User: Here are a target, a DUF559 domain-containing protein from Chloroflexota, and a starting nanobody.

Target: MKDLFRTDDPFERLWNALREHRLRPLKNRLAGDYPVDITLRARGGYLGIRCIEDEAACESPAALLPERWQLLQLPVERIRHDLNGCLRQIGAALVELGGSVLGLPTAET

Nanobody: DVQLQASGGGSVQAGGSLRLSCVASQNIFDSYALGWYRQVPGSQRERVALIFSSYTSYAGSVEGRFTISRDNAKNSIYLQMNNLKPEDSAVYYCRAEGIRQYWGQGTQVTVSS

Computed backbone of the complex, before any changes:
């Protein structure tokens, strides 16, 4: 909380960058009972984003998500040091969920 | 759908080097972060290294000794492990993480003193 008012808060930097790209993110929503930090609309559903510490990286909450939700977990340190890479990965995830013409198989709907 | 195949494990003496390889069945490098994890029996898997685009990160216990890299043309990532120690002995797994999680089969690394 103390660092929220410094310009280097990784969640706020990610949030603001998504708004600047006109992606219309929603904050602090629930995917069923599972909390996600950021929600984006995707073709056929939703993409949730969780900003995680590295210790949580091995866990997969896929079984906790309702139908048509997908989750992308991003380490806080990566957001802090590679925001543009995080944005590219989010963009690629949205394309993957929309059935990309780049040769991905038919996406789950 | 994506298959990951890890290789390059083996036995070495302490101070030695090994290079692990992981080949993906499809080009996933724009959509997925790739990494190496390791596990000793009875413990949870721990992340050793991560790569996405030009970003890399390492567990503190291996920083300065291990280097992750990628070759987009071969759909491959590598882990160069130098100055190996007995505590590096583990089964090593590659992983691709994005909206899905893909794990390779493990490759054993054994470091003897």
């Amino acid at each position: 909380m103390k660092d929220l008012f410094r310009t280097d808060d990784p969640f706020e930097r990610l949030w603001n960058a998504l708004r600047e790209h006109r992606l219309r993110p929603l904050k602090n929503r629930l995917a069923g009972d599972y909390p996600v930090d950021i929600t984006l609309r995707a073709r056929g559903g939703y993409l949730g984003i969780r900003c995680i510490e590295d210790e949580a990286a091995c866990e997969s909450p896929a079984a906790l998500l309702p139908e048509r939700w997908q989750l992308l977990q991003l380490p806080v340190e990566r957001i802090r040091h590679d925001l543009n890479g995080c944005l590219r990965q989010i963009g690629a995830a949205l394309v993957e969920l929309g059935g990309s013409v780049l040769g991905l198989p038919t996406a789950e709907t | 759908d994506v298959q990951l195949q890890a290789s390059g494990g083996g036995s070495v003496q302490a101070g030695g080097s090994l290079r692990l390889s992981c080949v993906a069945s499809q080009n996933i490098f724009d959509s997925y972060a790739l990494g190496w994890y390791r596990q000793v029996p009875g413990s949870q898997r721990e992340r050793v290294a991560l790569i996405f685009s030009s970003y890399t990160s390492y567990a503190g216990s291996v920083e300065g000794r291990f280097t992750i890299s990628r070759d987009n043309a071969k759909n491959s990532i590598y882990l160069q492990m130098n100055n190996l120690k007995p505590e590096d002995s583990a089964v090593y797994y590659c992983r691709a993480e994005g909206i899905r999680q893909y794990w390779g089969q493990g490759t054993q690394v054994t470091v003897s003193s």

Where do they meet?

Reply: The site spans a target helix carrying G85, R88, Q89, A92 and E96, nearby R78 and D82, a strand around Q70 to Q73, and the loop around C58. Numbering runs sequentially along each chain, with no antibody scheme. All structures and binding outcomes here are computed, and none has been tested experimentally.

User: With that nanobody as the baseline, what does Y32F+F52Y+S53A do?

Reply: It is predicted to destabilize the complex severely, leaving no reliable pose. Binder Y32 and S53 lose the hydroxyls that hydrogen-bond to target E96 and R88, while F52, lying against target R78, G85 and Q89, gains one. The lost bonds may matter, but no replacement is isolated.

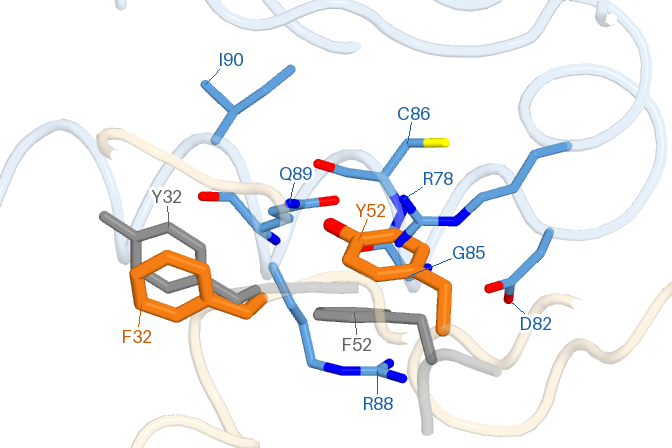
F52Y and Y32F overlaid on the baseline pose near target R78, G85 and Q89, with old side chains gray, new ones orange and target residues blue. Only one of the repeated predictions is pictured each time, with dashes for its possible hydrogen bonds; some don't hold up in repeat predictions, and the text doesn't count them.

User: And E97T+G98Y+R100K in CDR3?

Reply: Predicted binding is sharply reduced, and the placement becomes uncertain. In the baseline, binder E97 bonds to target Q89 through its backbone, G98 grazes target L71, L72 and Q89, and R100 forms a salt bridge with target E96. Lysine keeps that charge, but tyrosine may not fit where glycine sits.

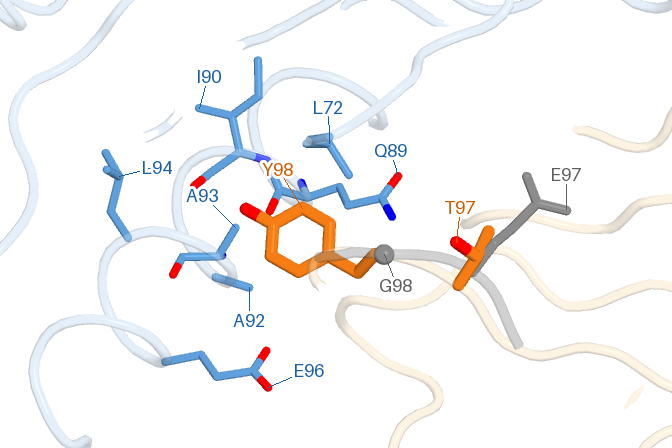
G98Y and E97T overlaid on the baseline pose near target L72, Q89 and A93.

User: What about S31T+Y32N+E97T?

Reply: This mutant is computed to be highly unfavorable and has no dependable pose. Binder S31 and E97 reach target Q89 through backbone atoms, which any side chain could retain. Asparagine, however, is much shorter than binder Y32 and may not reach target E96.

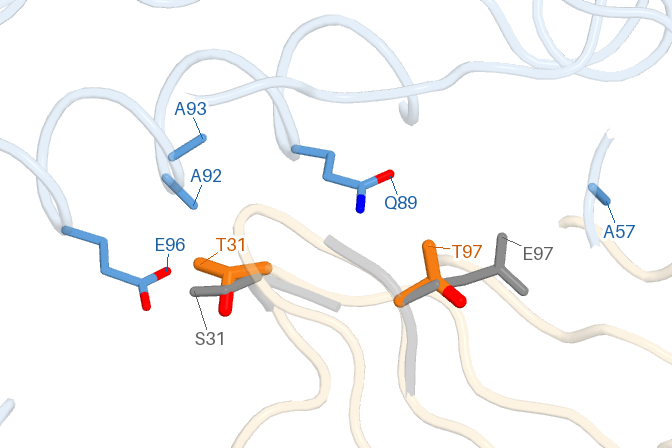
E97T and S31T overlaid on the baseline pose near target Q89 and A92.

User: How does Y32K+A33S+F52K fare?

Reply: It is predicted to weaken binding greatly, with no settled placement. Binder A33 only brushes target R78 and Q89, but the lysines remove the Y32 hydrogen bond and the F52 ring. Binder K52 would also bring a positive charge near target R78, a possible source of repulsion.

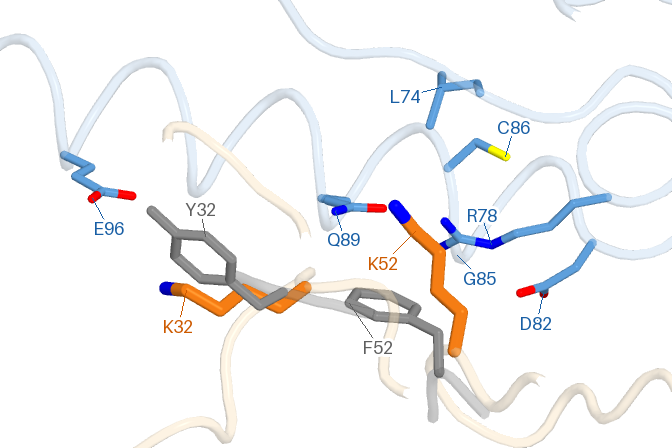
F52K and Y32K overlaid on the baseline pose near target R78, Q89 and E96.

User: And Y32I+I99W+Q101M?

Reply: Predicted binding is greatly reduced, and no pose can be trusted. Binder I99 rests against target Q70, E96 and L97, where tryptophan may be too bulky, while Q101 hardly reaches target S60. The bond from binder Y32 is also removed, so the cause is ambiguous.

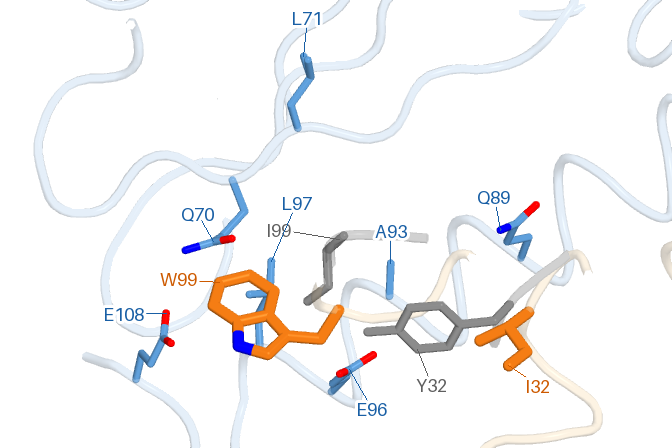
I99W and Y32I overlaid on the baseline pose near target Q70, E96 and L97.

User: What does Q101Y do?

Reply: Predicted binding is essentially unchanged. Where glutamine skims target S60, tyrosine lies against it and hydrogen-bonds to target Q73. The added contacts bring no clear gain, so the baseline stays.

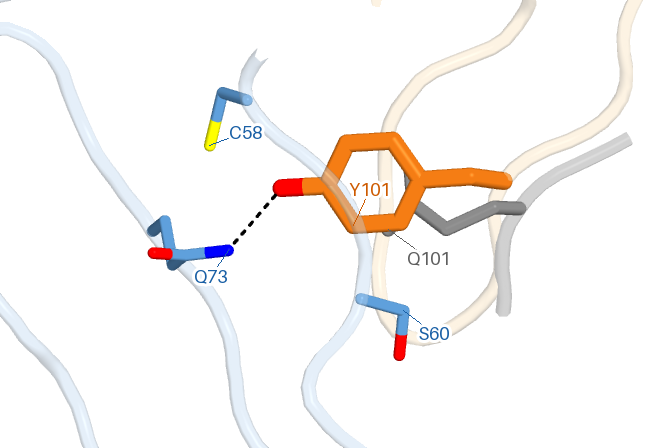
Q101Y with target C58, S60 and Q73.

User: And Y55H in CDR2?

Reply: This single replacement is predicted to destabilize the complex markedly, leaving the pose unresolved. Binder Y55 leans on target R78 and D82. Histidine's smaller, more polar ring probably covers that surface poorly.

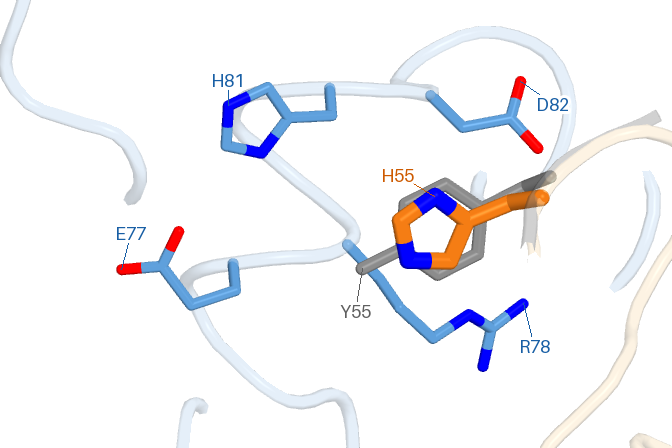
Y55H with target R78, H81 and D82.

User: What about F52Y+Y55W+Q101Y?

Reply: The combination is predicted to strengthen binding and becomes the baseline. Binder Y52 keeps the contacts with target R78, G85 and Q89 and adds a hydrogen bond to the Q89 backbone. Binder W55 covers target R78 and D82 as tyrosine does, and binder Y101 again engages target S60 and Q73. Since Q101Y alone is neutral, the CDR2 replacements probably contribute, though neither is isolated.

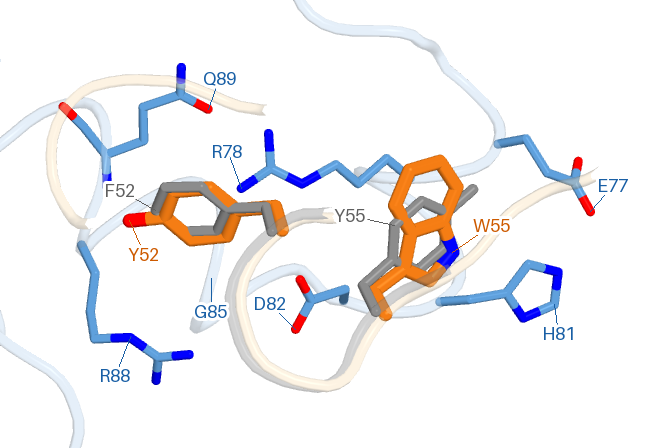
F52Y and Y55W with target R78, D82, G85 and Q89.

User: How does E97V compare with that baseline?

Reply: It is computed to be unfavorable. Valine retains the backbone hydrogen bond to target Q89, so the contacts do not explain the loss. Binder E97 stays.

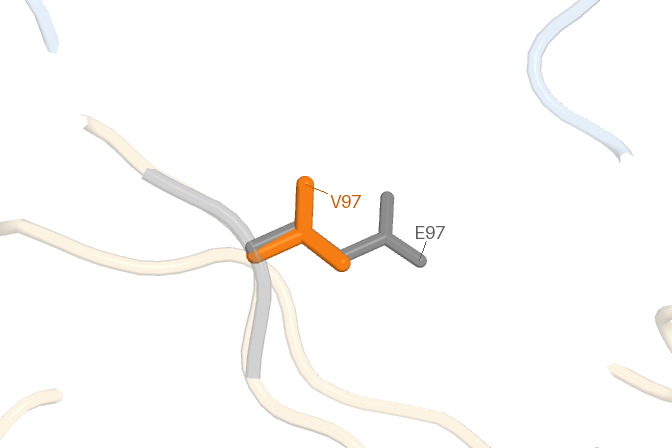
E97V, with no target residue close enough to be drawn.

User: And S57G?

Reply: Predicted binding is about the same, and the baseline stands. Neither serine nor glycine at this CDR2 position keeps steady contact with the target.

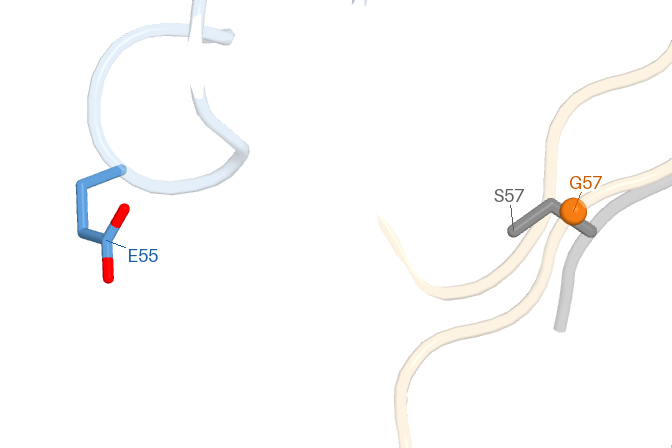
S57G with target E55.

User: What happens with S31Y+S53Y+G98V?

Reply: The mutant is predicted to weaken binding drastically and finds no reliable position. All three small residues grow: binder S31 and G98 sit by target Q89, and binder S53 hydrogen-bonds to target R88 and E108 in this baseline. Crowding is plausible at any of them.

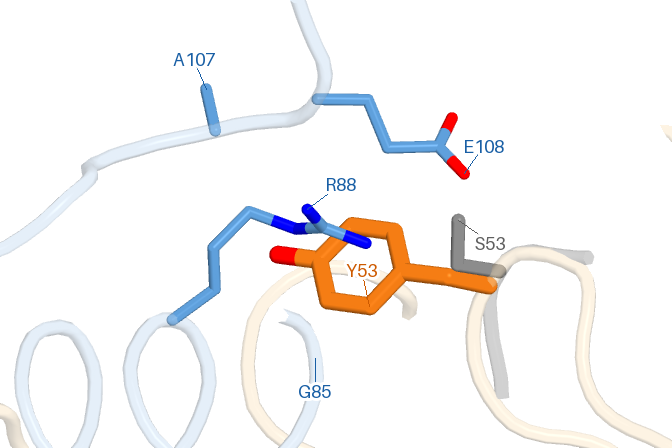
S53Y overlaid on the baseline pose near target R88 and E108.

User: And S53N+S57H+I99Y?

Reply: These replacements are computed to be strongly unfavorable, with the pose left in doubt. Asparagine may not reproduce the bonds of binder S53, and tyrosine may overfill the space binder I99 occupies beside target Q70, E96 and L97. Binder S57 has no steady contact to lose.

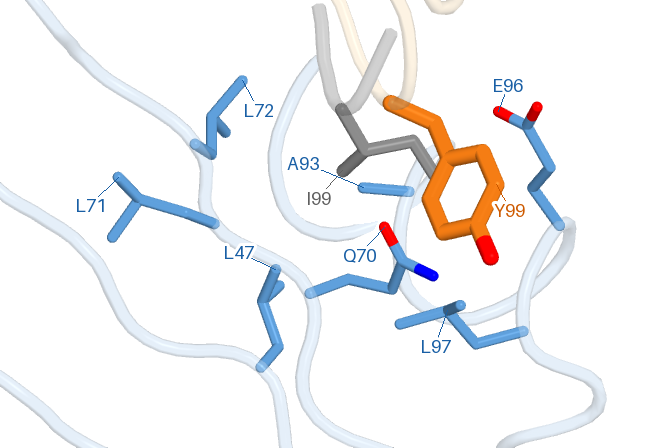
I99Y overlaid on the baseline pose near target Q70, E96 and L97.

User: What does S31A do in CDR1?

Reply: It is predicted to stabilize the complex and is carried forward. Alanine keeps the backbone bond to target Q89 and adds contact with target A92, suggesting that a small nonpolar group suits this spot. Binder Y32 also settles against target E96, although binder E97 now lies near the like-charged target E55.

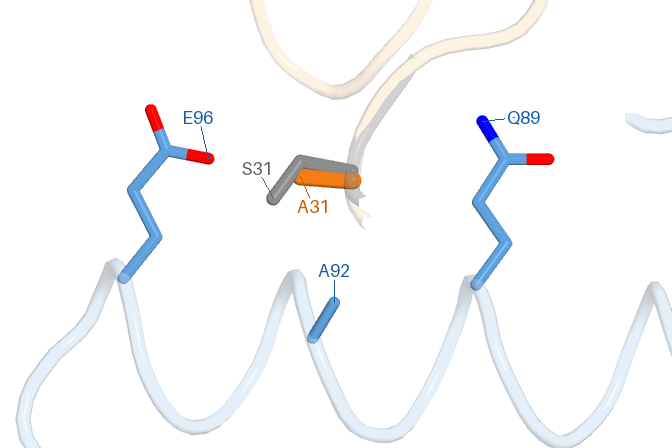
S31A with target Q89, A92 and E96.

User: And A33T?

Reply: Predicted binding is effectively unchanged, so the baseline stays. Threonine hydrogen-bonds to target R78 and Q89, which alanine only brushes. Binder Y37 and R95 gain contact with target C58, and binder E97 is no longer close to target E55. The contacts do not explain why this brings no benefit.

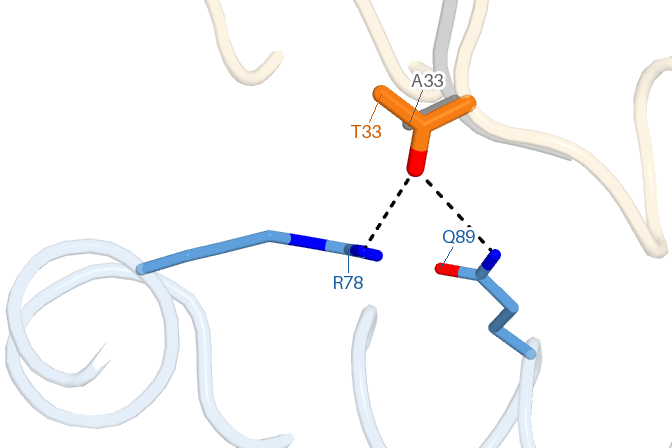
A33T with target R78 and Q89.

User: What about A33T+L34M+L50S?

Reply: Predicted binding is improved, making this the baseline. Binder T33 hydrogen-bonds to target Q89, and S50 bonds to target E55, where leucine makes no steady contact. Binder position 34 has no steady contact before or after. Binder Y37 and W103 gain contact with target C58 and binder R95 bonds to the target A57 backbone, while binder E97 loses its bond to target Q89. With A33T neutral alone, the new serine bond is a plausible contributor, but L34M cannot be excluded.

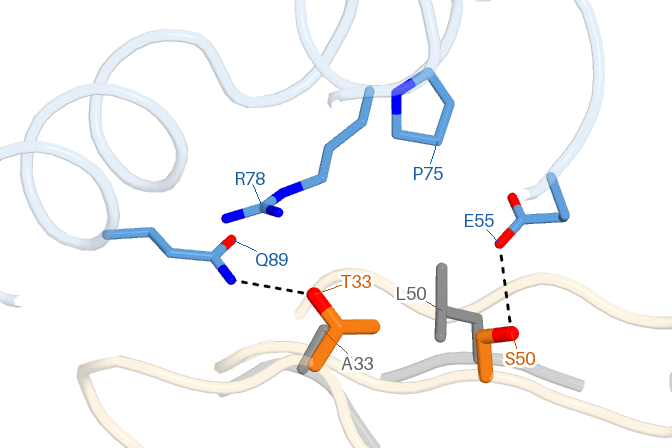
A33T and L50S with target E55, R78 and Q89.

User: And W55Y?

Reply: It leaves predicted binding practically unchanged, so tryptophan stays. Tyrosine keeps the contacts with target R78 and D82 and adds target H81. Either large aromatic ring appears to serve.

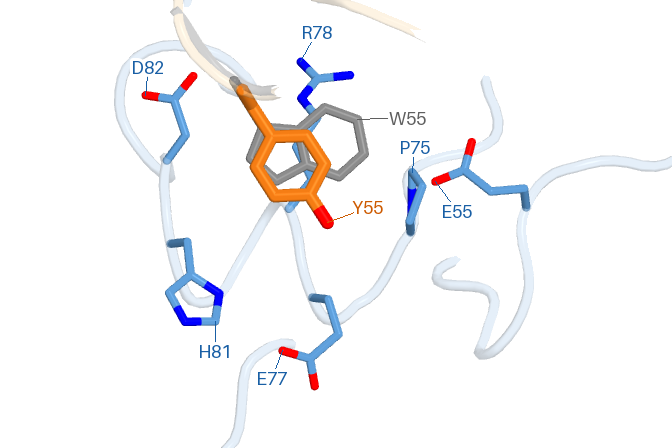
W55Y with target R78, H81 and D82.

User: Which design is best overall?

Reply: The one carrying S31A+A33T+L34M+L50S+F52Y+Y55W+Q101Y. Its predicted binding is greatly improved over the start, and its interface is modelled with confidence.

Its sequence: DVQLQASGGGSVQAGGSLRLSCVASQNIFDAYTMGWYRQVPGSQRERVASIYSSWTSYAGSVEGRFTISRDNAKNSIYLQMNNLKPEDSAVYYCRAEGIRYYWGQGTQVTVSS

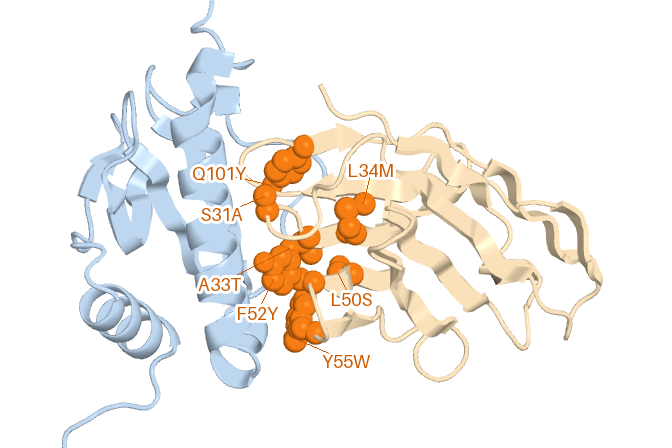
The final complex, with the target pale blue, the binder pale orange and side chains that differ from the start as orange spheres.

User: What does this target want from a binder?

Reply: The predictions favor surrounding target Q89 with hydrogen bonds, here from the binder A31 backbone, T33 and Y52, with small, nonpolar A31 against target A92. They favor large aromatics over target R78: tyrosine at binder 52, and tyrosine or tryptophan at 55. Binder Y32 and I99 hold the region around target E96. On the loop side, a small hydroxyl at binder 50 reaches target E55, while binder Y37, Y101 and W103 gather around target C58.

The clearest replacements to avoid are Y55H and E97V. Losing binder Y32 or S53, placing lysine at 52, and enlarging 31, 98 or 99 also look risky, though those changes appear only in combinations. Extra hydrogen bonds alone do not guarantee better predicted binding.